Engineer: The target is the translesion error-prone DNA polymerase V autoproteolytic subunit from Candidatus Dojkabacteria bacterium.

Target sequence: MHLIKPKKQQSKKQILFLSPVQAGFPNPADGDIESMLDLNEYLIEHPAATYFVKVKGNSMQDVHIYDGDILIVDRSLEPRHDAIVVASIDGDFTVKRLYKKDGKVKLIPANKDFSDITPKEYEDFQIWGVVKHVIHSY

Starting nanobody, numbered sequentially along its chain: QVQLVESGGGLVQVGGSLRLSCVVSGSIFSSDAVGWYRQAPGKRREMVADIMSNGITFYAGSVKGRFTISRDNAKKTSYLQMNNVKPEDTGVYYCRLSNVDSYWGQGTQVTVSS

Predicted starting complex, target first:
Amino acid sequence: MHLIKPKKQQSKKQILFLSPVQAGFPNPADGDIESMLDLNEYLIEHPAATYFVKVKGNSMQDVHIYDGDILIVDRSLEPRHDAIVVASIDGDFTVKRLYKKDGKVKLIPANKDFSDITPKEYEDFQIWGVVKHVIHSY
Amino acid sequence: QVQLVESGGGLVQVGGSLRLSCVVSGSIFSSDAVGWYRQAPGKRREMVADIMSNGITFYAGSVKGRFTISRDNAKKTSYLQMNNVKPEDTGVYYCRLSNVDSYWGQGTQVTVSS
């Protein structure tokens, strides 16, 4: 698992246009409200507990997480049912949807070509963190 | 019922050392991650250090190189060794036990004086 810790540095704010792009290009003079966006403030709620994780594989493609994407993972959050999580099973890390309901726990891929994972009692299973955002580059 | 009890807090001089302990009961412990968090007055609770069941550790940048987290599975205990403490280390320190669900202790006060 490749982990990147967010750097603490002064960010530059960028213009955030409120209008959808397909309705035409935004124009401040037309009342398309601009505000300032700092990506660190927007993406990172808990900097001390947040990591960037590079995705390997396609088990989550149906939720638009593809090989090579960067996940923004928060280790301080409580993992809820249906959250997308990074989990460890015997030291092997994986990204899955958490099923945590009715006393049952399993890891569900977002890809029909992959099988659900039910951690065995003898396995070292941990939820490492909750995925908050995905950065996809073309 | 899972219970976490922190101890070892108190007054420490700048540059000094302090060791916190978190004793866990009502859990297997060995398959859980243990985390230490702190909350200064008027601030949000922040992660300080975390140790996975397999021993891999993570640290906040503000404490890296000064604090060391460890665990003793036989005693169901995690330790946070705080060295070269600074005034900004002052706060209530909480232990967190996590796997699928999380459990928190009541906290122990650490006060760094000049």
């Amino acid at each position: 698992m490749h982990l990147i810790k967010p750097k603490k540095q002064q960010s530059k704010k960028q213009i955030l246009f409120l209008s959808p792009v397909q309705a035409g290009f935004p124009n401040p003079a037309d009342g398309d409200i601009e505000s300032m966006l700092d990506l660190n403030e927007y993406l990172i709620e808990h900097p001390a507990a947040t990591y960037f994780v590079k995705v390997k594989g396609n088990s989550m493609q149906d939720v638009h997480i593809y090989d090579g994407d960067i996940l923004i993972v928060d280790r301080s959050l409580e993992p809820r049912h249906d959250a997308i999580v990074v989990a460890s099973i015997d030291g092997d890390f994986t990204v899955k949807r958490l099923y945590k309901k009715d006393g049952k726990v399993k890891l569900i891929p977002a890809n029909k070509d992959f099988s659900d994972i039910t951690p065995k009692e003898y396995e070292d299973f941990q939820i490492w963190g909750v995925v908050k955002h995905v950065i996809h580059s073309y | 019922q899972v219970q976490l009890v922190e101890s070892g807090g108190g007054l420490v001089q700048v540059g000094g050392s302090l060791r916190l302990s978190c004793v866990v009961s009502g859990s297997i412990f060995s398959s859980d991650a243990v985390g230490w968090y702190r909350q200064a007055p008027g601030k949000r609770r922040e992660m300080v250090a975390d140790i996975m069941s397999n021993g891999i550790t993570f640290y906040a940048g503000s404490v890296k190189g000064r604090f060391t987290i460890s665990r003793d599975n036989a005693k169901k205990t995690s330790y946070l060794q705080m060295n070269n403490v600074k005034p900004e280390d002052t706060g209530v320190y909480y232990c967190r036990l996590s796997n699928v669900d999380s459990y928190w202790g009541q906290g122990t006060q650490v006060t760094v004086s000049s």

Analyst: All structures and binding effects here are computed with a model rather than measured.

Engineer: What does Ser31Asp, in the binder's CDR1, do?

Analyst: Computed binding goes down sharply from the starting design. Ser31 only grazes target Asp124, Phe125 and Gln126, and the variant has no reliably predicted placement. One plausible cause is repulsion between the new carboxylate and the target's nearby Asp124.

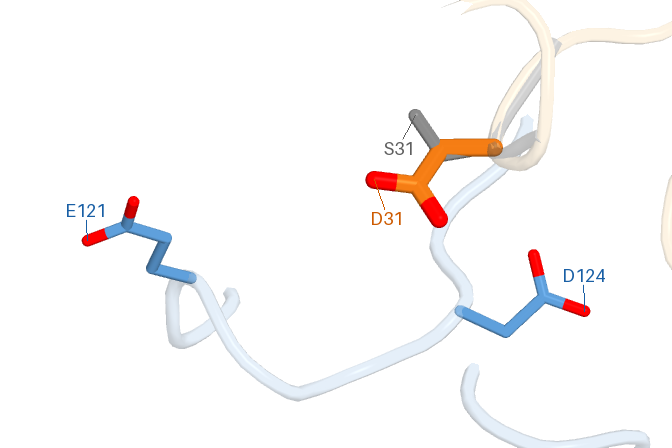
Ser31Asp is overlaid on the earlier pose, with the old side chain gray, the new one orange, and target Glu121 and Asp124 blue. Each close-up shows one of several predicted models, with close polar atoms joined by dashes; the discussion ignores those that don't recur across predictions.

Engineer: How does Val100Met in CDR3 fare?

Analyst: Predicted affinity is lower. Binder Val100 rests against target Lys100, Val105 and Phe125, and its backbone hydrogen-bonds to that lysine. Methionine's contacts are uncertain, but its long, flexible chain may suit this hydrophobic spot less well than compact, branched valine.

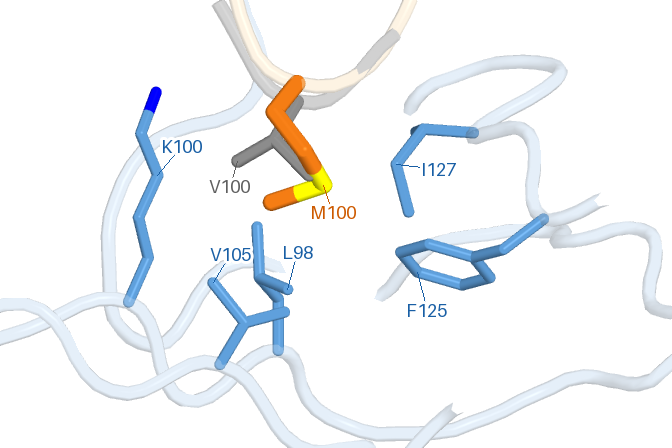
Val100Met is shown with target Leu98, Lys100, Val105, Phe125 and Ile127.

Engineer: And Asp101Gly, next along that loop?

Analyst: That is a large predicted loss. Asp101 forms a salt bridge with target Lys100, though it also lies near the like-charged Glu78. The variant cannot be placed with confidence. Glycine has no side chain to offer the lysine, and it may loosen the loop as well.

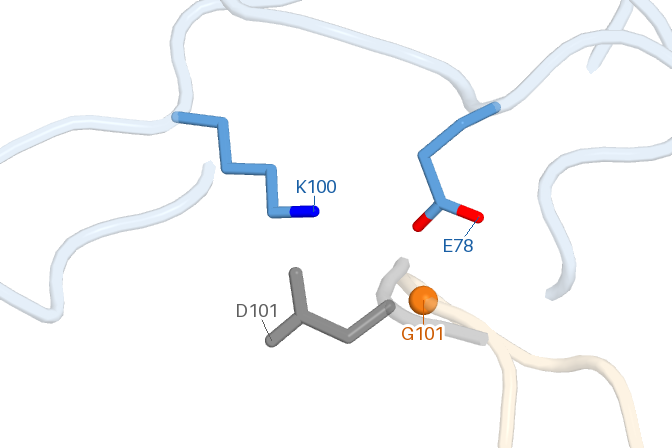
Asp101Gly appears with target Glu78 and Lys100.

Engineer: What happens with Ser53Asp in CDR2?

Analyst: It comes out far behind in the prediction. Ser53 hydrogen-bonds to target Asp124 and Gln126, with its backbone also bonding to Gln126. The new arrangement is unresolved, but trading a hydroxyl donor for a negative charge beside Asp124 probably turns attraction into repulsion.

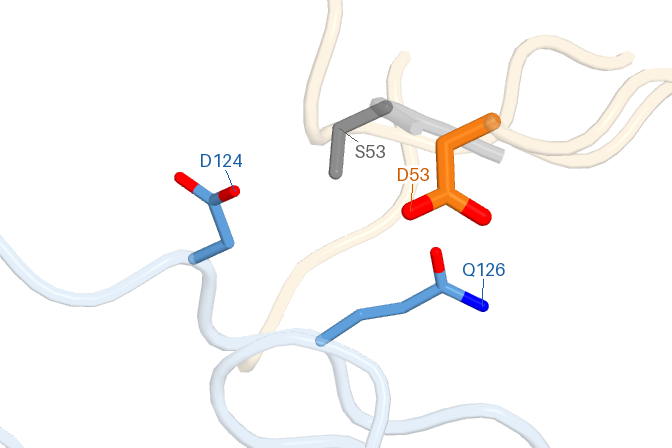
Ser53Asp is drawn beside target Asp124 and Gln126.

Engineer: What about Ala33Gly in CDR1?

Analyst: It is far inferior by the score. Ala33 hydrogen-bonds to target Gln126 through its backbone. Glycine could in principle do the same, so the missing methyl group or added flexibility may be responsible, though there is no dependable pose to check.

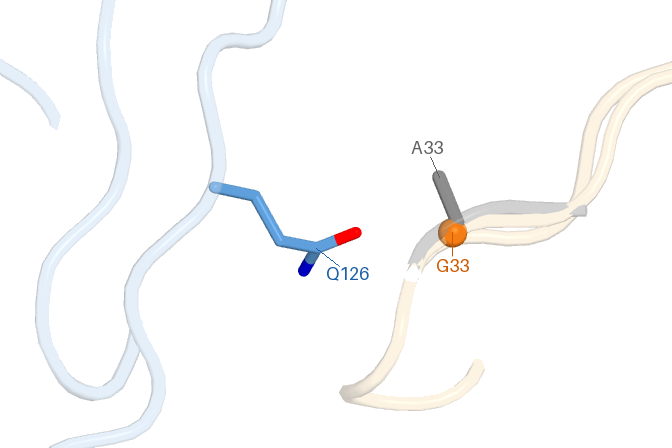
Ala33Gly is superimposed on the earlier pose near target Gln126.

Engineer: How does Met52Tyr in CDR2 compare?

Analyst: Predicted affinity is much lower. Met52 lies against the target's aromatic Phe93 and Trp128. Where tyrosine would settle is unclear, but methionine can bend to follow those rings, while a rigid ring with a polar tip may not fit.

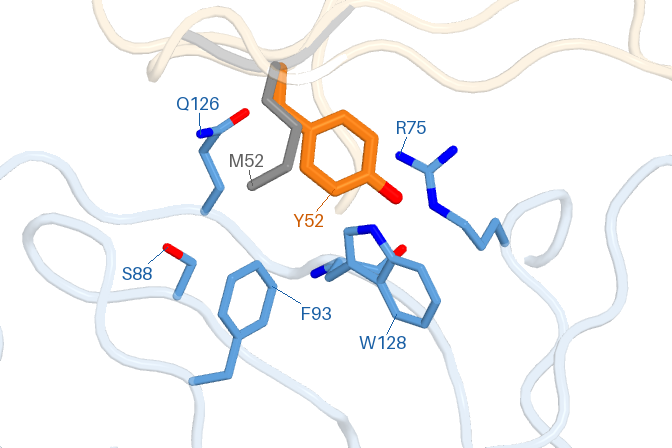
Met52Tyr is laid onto the earlier pose among target Arg75, Ser88, Phe93, Gln126 and Trp128.

Engineer: What does Asn99Ile in CDR3 give?

Analyst: Computed binding drops steeply. The Asn99 side chain hydrogen-bonds to the backbone of target Phe125, and its own backbone pairs with that of Ile127, along a target strand. No trustworthy pose emerges for isoleucine, whose side chain cannot hydrogen-bond, a likely reason for the drop.

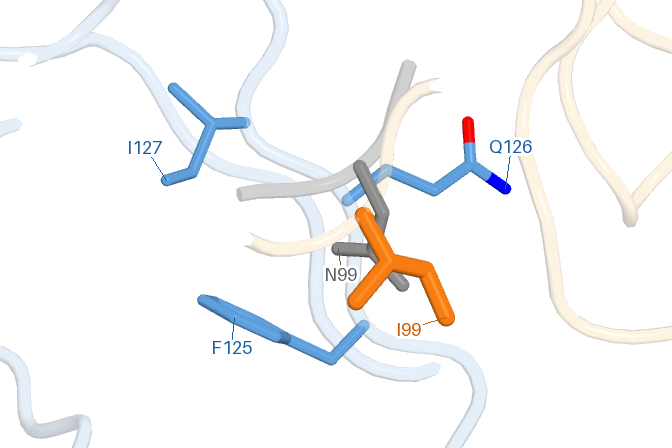
Asn99Ile is shown with target Phe125, Gln126 and Ile127.

Engineer: Back in CDR2, what about Ser53Met?

Analyst: It is a predicted loss, though milder than with aspartate. Methionine lacks the hydroxyl that bonds to target Asp124 and Gln126, and its own contacts are uncertain. It adds no negative charge, which may be why it costs less.

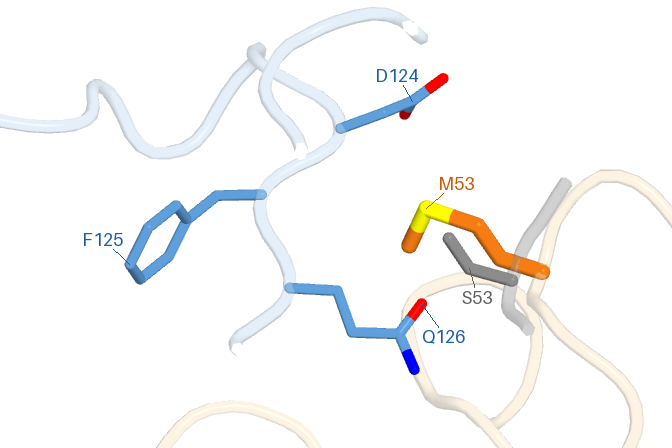
Ser53Met appears with target Asp124, Phe125 and Gln126.

Engineer: And Phe58His, also in CDR2?

Analyst: The variant falls far behind in the prediction. Phe58 nestles among target Leu3, Tyr51, Arg75 and Trp128. Histidine cannot be positioned reliably, but its smaller, more polar ring presumably covers this largely hydrophobic patch poorly.

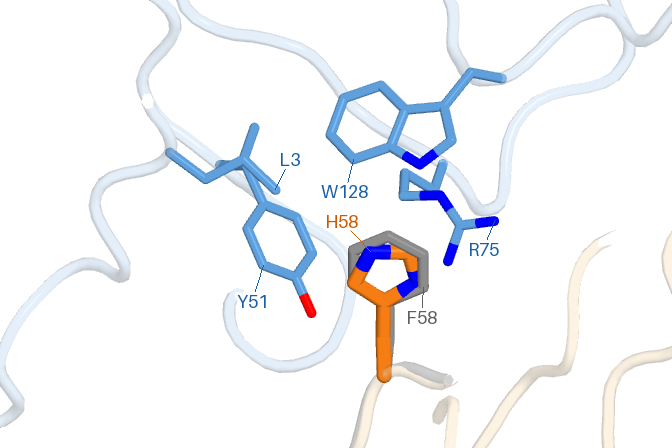
Phe58His is overlaid on the earlier pose with target Leu3, Tyr51, Arg75 and Trp128.

Engineer: How does Ser31Glu in CDR1 do?

Analyst: Computed binding goes far down. Serine's light touch on target Asp124, Phe125 and Gln126 gives way to an uncertain pose. Since both acidic replacements fare alike, charge near Asp124 seems a likelier cause than side-chain length.

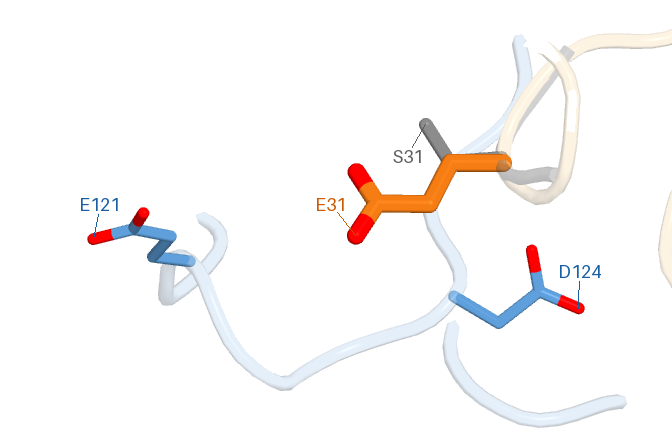
Ser31Glu is superimposed on the earlier pose beside target Glu121 and Asp124.

Engineer: What is the result for Phe58Trp in CDR2?

Analyst: It is markedly inferior by the score, so the starting sequence remains the best design so far. Phenylalanine's fit against target Leu3, Tyr51, Arg75 and Trp128 has no convincing counterpart in the variant. Alongside histidine, this suggests that ring size and shape matter, and aromatic character alone is not enough.

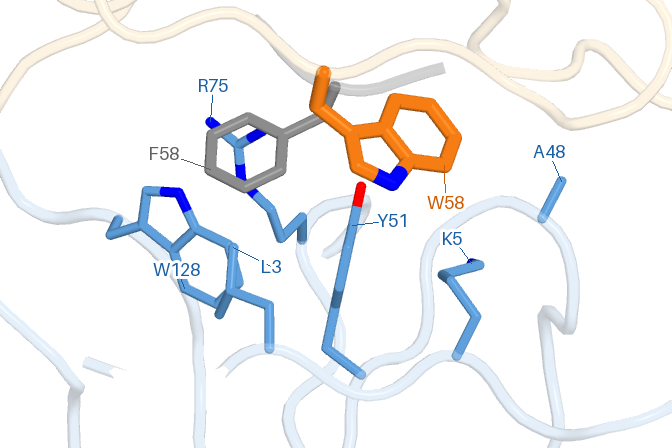
Phe58Trp is drawn among target Leu3, Lys5, Ala48, Tyr51, Arg75 and Trp128.

Engineer: What about Asp32Asn in CDR1?

Analyst: Predicted affinity is higher, and this becomes the best design so far. Both residues merely brush target Gln126. Elsewhere, binder Met47 gains contact with target Ala48, and binder Asn99 gains a hydrogen bond to the backbone of target Ile127, while binder Ser102 loses one to target Glu78. The contacts at position 32 do not explain the gain, although removing a negative charge near an acidic stretch of the target may help.

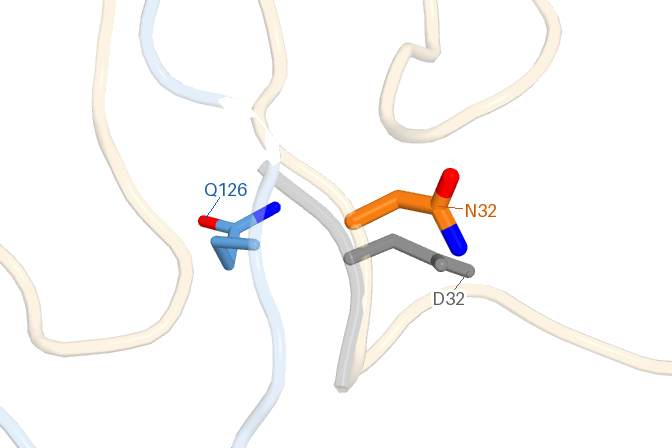
Asp32Asn is shown near target Gln126.

Engineer: With Asp32Asn kept, what does Tyr59Trp in CDR2 do?

Analyst: Computed binding is about level, and the replacement is not kept. Either ring only skims target Lys5 and Tyr51. Binder Met52 picks up contact with target Gln126, while binder Met47 loses its contact with Ala48. Position 59 seems too peripheral for the larger ring to matter.

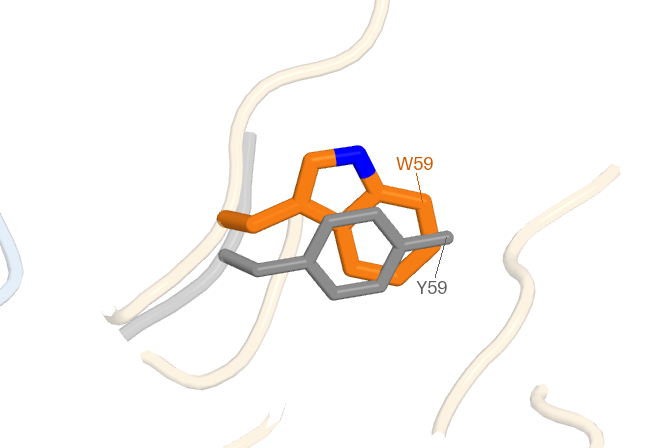
Tyr59Trp is shown with no target residue close enough to be drawn.

Engineer: How does Asp101Asn in CDR3 fare?

Analyst: It comes out ahead in the prediction and joins Asp32Asn in the best design so far. The salt bridge to target Lys100 becomes a hydrogen bond, and the like-charge pairing with target Glu78 disappears. Glycine also removes the charge, yet fares badly, so the advantage probably lies in relieving repulsion while keeping a side chain that engages the lysine.

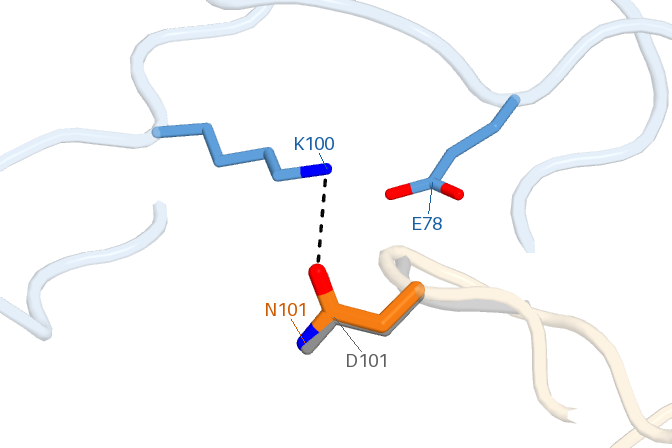
Asp101Asn appears with target Glu78 and Lys100.

Engineer: And Ser53Thr in CDR2?

Analyst: Predicted affinity is essentially unchanged, so serine stays. Threonine preserves the hydrogen bond to target Asp124 and adds packing against Gln126, while the backbone of binder Ser102 gains a bond to target Glu78. Set beside aspartate and methionine, this points to a small hydroxyl-bearing side chain as the useful feature.

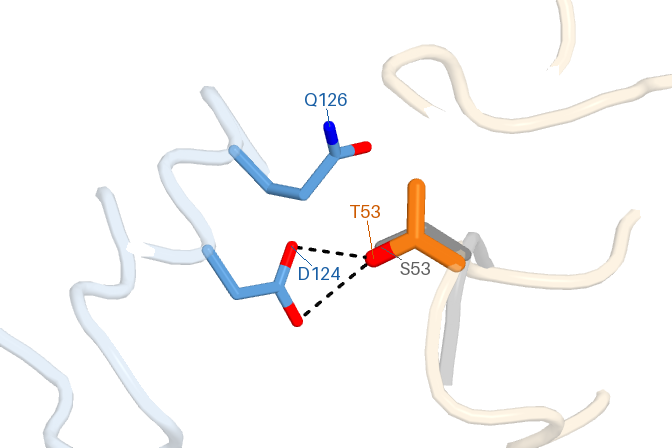
Ser53Thr is drawn beside target Asp124 and Gln126.

Engineer: What happens with Ser102Leu in CDR3?

Analyst: There is a large predicted loss. Serine rests against target Glu78, and leucine reaches Pro79 too. Binder Tyr37 and Asp50 gain contacts with target Arg75, as does binder Met52 with Phe93. However, binder Arg96 loses its hydrogen bonds to the backbone of target Ser76 and Leu77, along with its packing against Ser76. The bulkier residue seems to disturb that arginine's hold on the target loop, outweighing the additions.

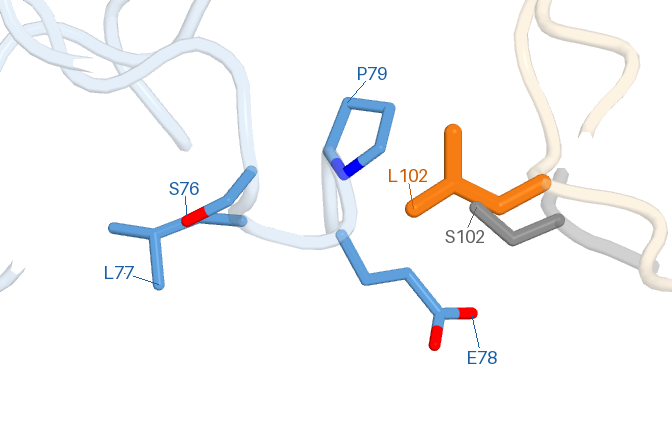
Ser102Leu is shown with target Ser76, Leu77, Glu78 and Pro79.

Engineer: What does Ala33Ile in CDR1 give?

Analyst: Computed binding goes up, and the replacement is carried into the best design so far. Alanine by now makes only glancing contact with target Gln126, whereas isoleucine lies against it. Binder Met52 also gains packing with target Phe93, and the backbones of binder Ser53 and Ser102 gain hydrogen bonds to target Gln126 and Glu78, respectively. Given the loss with glycine, nonpolar bulk here plausibly fills space and steadies the neighboring contacts.

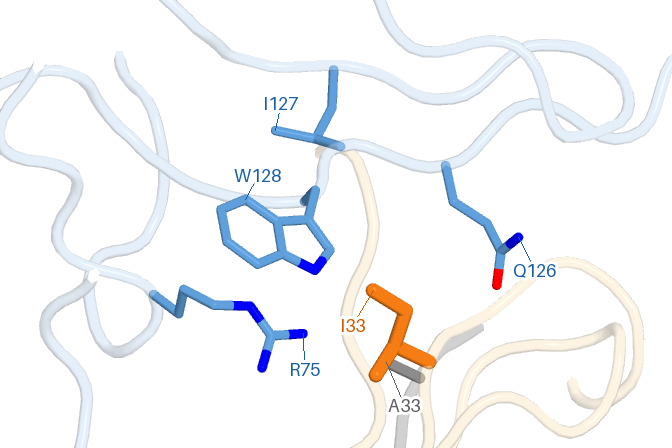
Ala33Ile appears among target Arg75, Gln126, Ile127 and Trp128.

Engineer: How does Phe58Asp in CDR2 compare?

Analyst: It is far inferior by the score. Aspartate touches and hydrogen-bonds to target Tyr51 and forms a salt bridge with Arg75, but gives up phenylalanine's packing against Leu3, Arg75 and Trp128. The new polar contacts apparently cannot make up for a well-fitted hydrophobic ring.

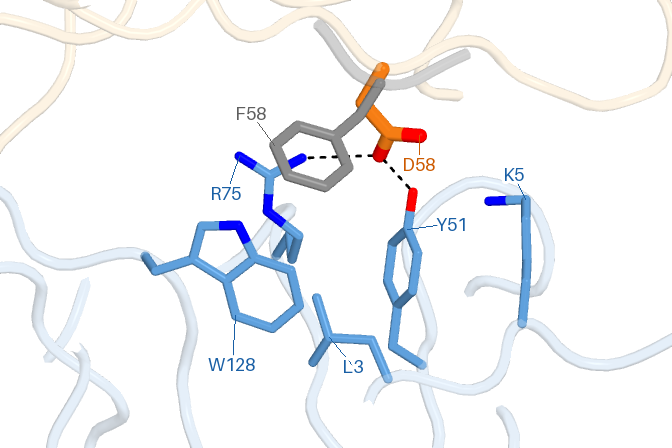
Phe58Asp is drawn with target Leu3, Lys5, Tyr51, Arg75 and Trp128.

Engineer: Which design is best overall?

Analyst: Asp32Asn/Ala33Ile/Asp101Asn, with a confidently modelled interface and much higher predicted affinity than the start.

Its sequence is: QVQLVESGGGLVQVGGSLRLSCVVSGSIFSSNIVGWYRQAPGKRREMVADIMSNGITFYAGSVKGRFTISRDNAKKTSYLQMNNVKPEDTGVYYCRLSNVNSYWGQGTQVTVSS

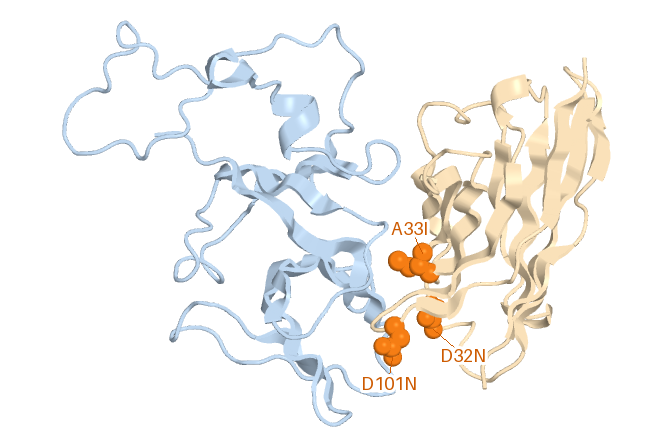
The whole final complex shows the target in pale blue and the binder in pale orange, with the Asp32Asn/Ala33Ile/Asp101Asn side chains as orange spheres.

Engineer: So what does this target want from a binder?

Analyst: The predictions favor closely fitted hydrophobic side chains: binder Phe58 against target Leu3, Tyr51, Arg75 and Trp128, flexible Met52 against Phe93 and Trp128, Ile33 against Gln126, and compact Val100 against Lys100 and Val105.

Around these, they favor neutral hydrogen-bonding groups: serine or threonine at binder position 53 for target Asp124, asparagine at 99 for the backbone of Phe125 and Ile127, and asparagine at 101 for Lys100. Asparagine is also preferred to aspartate at 32. Binder Arg96 holds the target backbone from Arg75 to Leu77, while binder Arg44 and Asp50 form salt bridges with target Glu45 and Arg75, though no variant tests those three binder residues directly.

The predictions argue against acidic side chains at binder positions 31, 53 and 58, glycine at 33 or 101, and other rings at 58. They also disfavor trading the polar groups at 53 and 99 for hydrophobic ones, or adding bulk at 52, 100 and 102.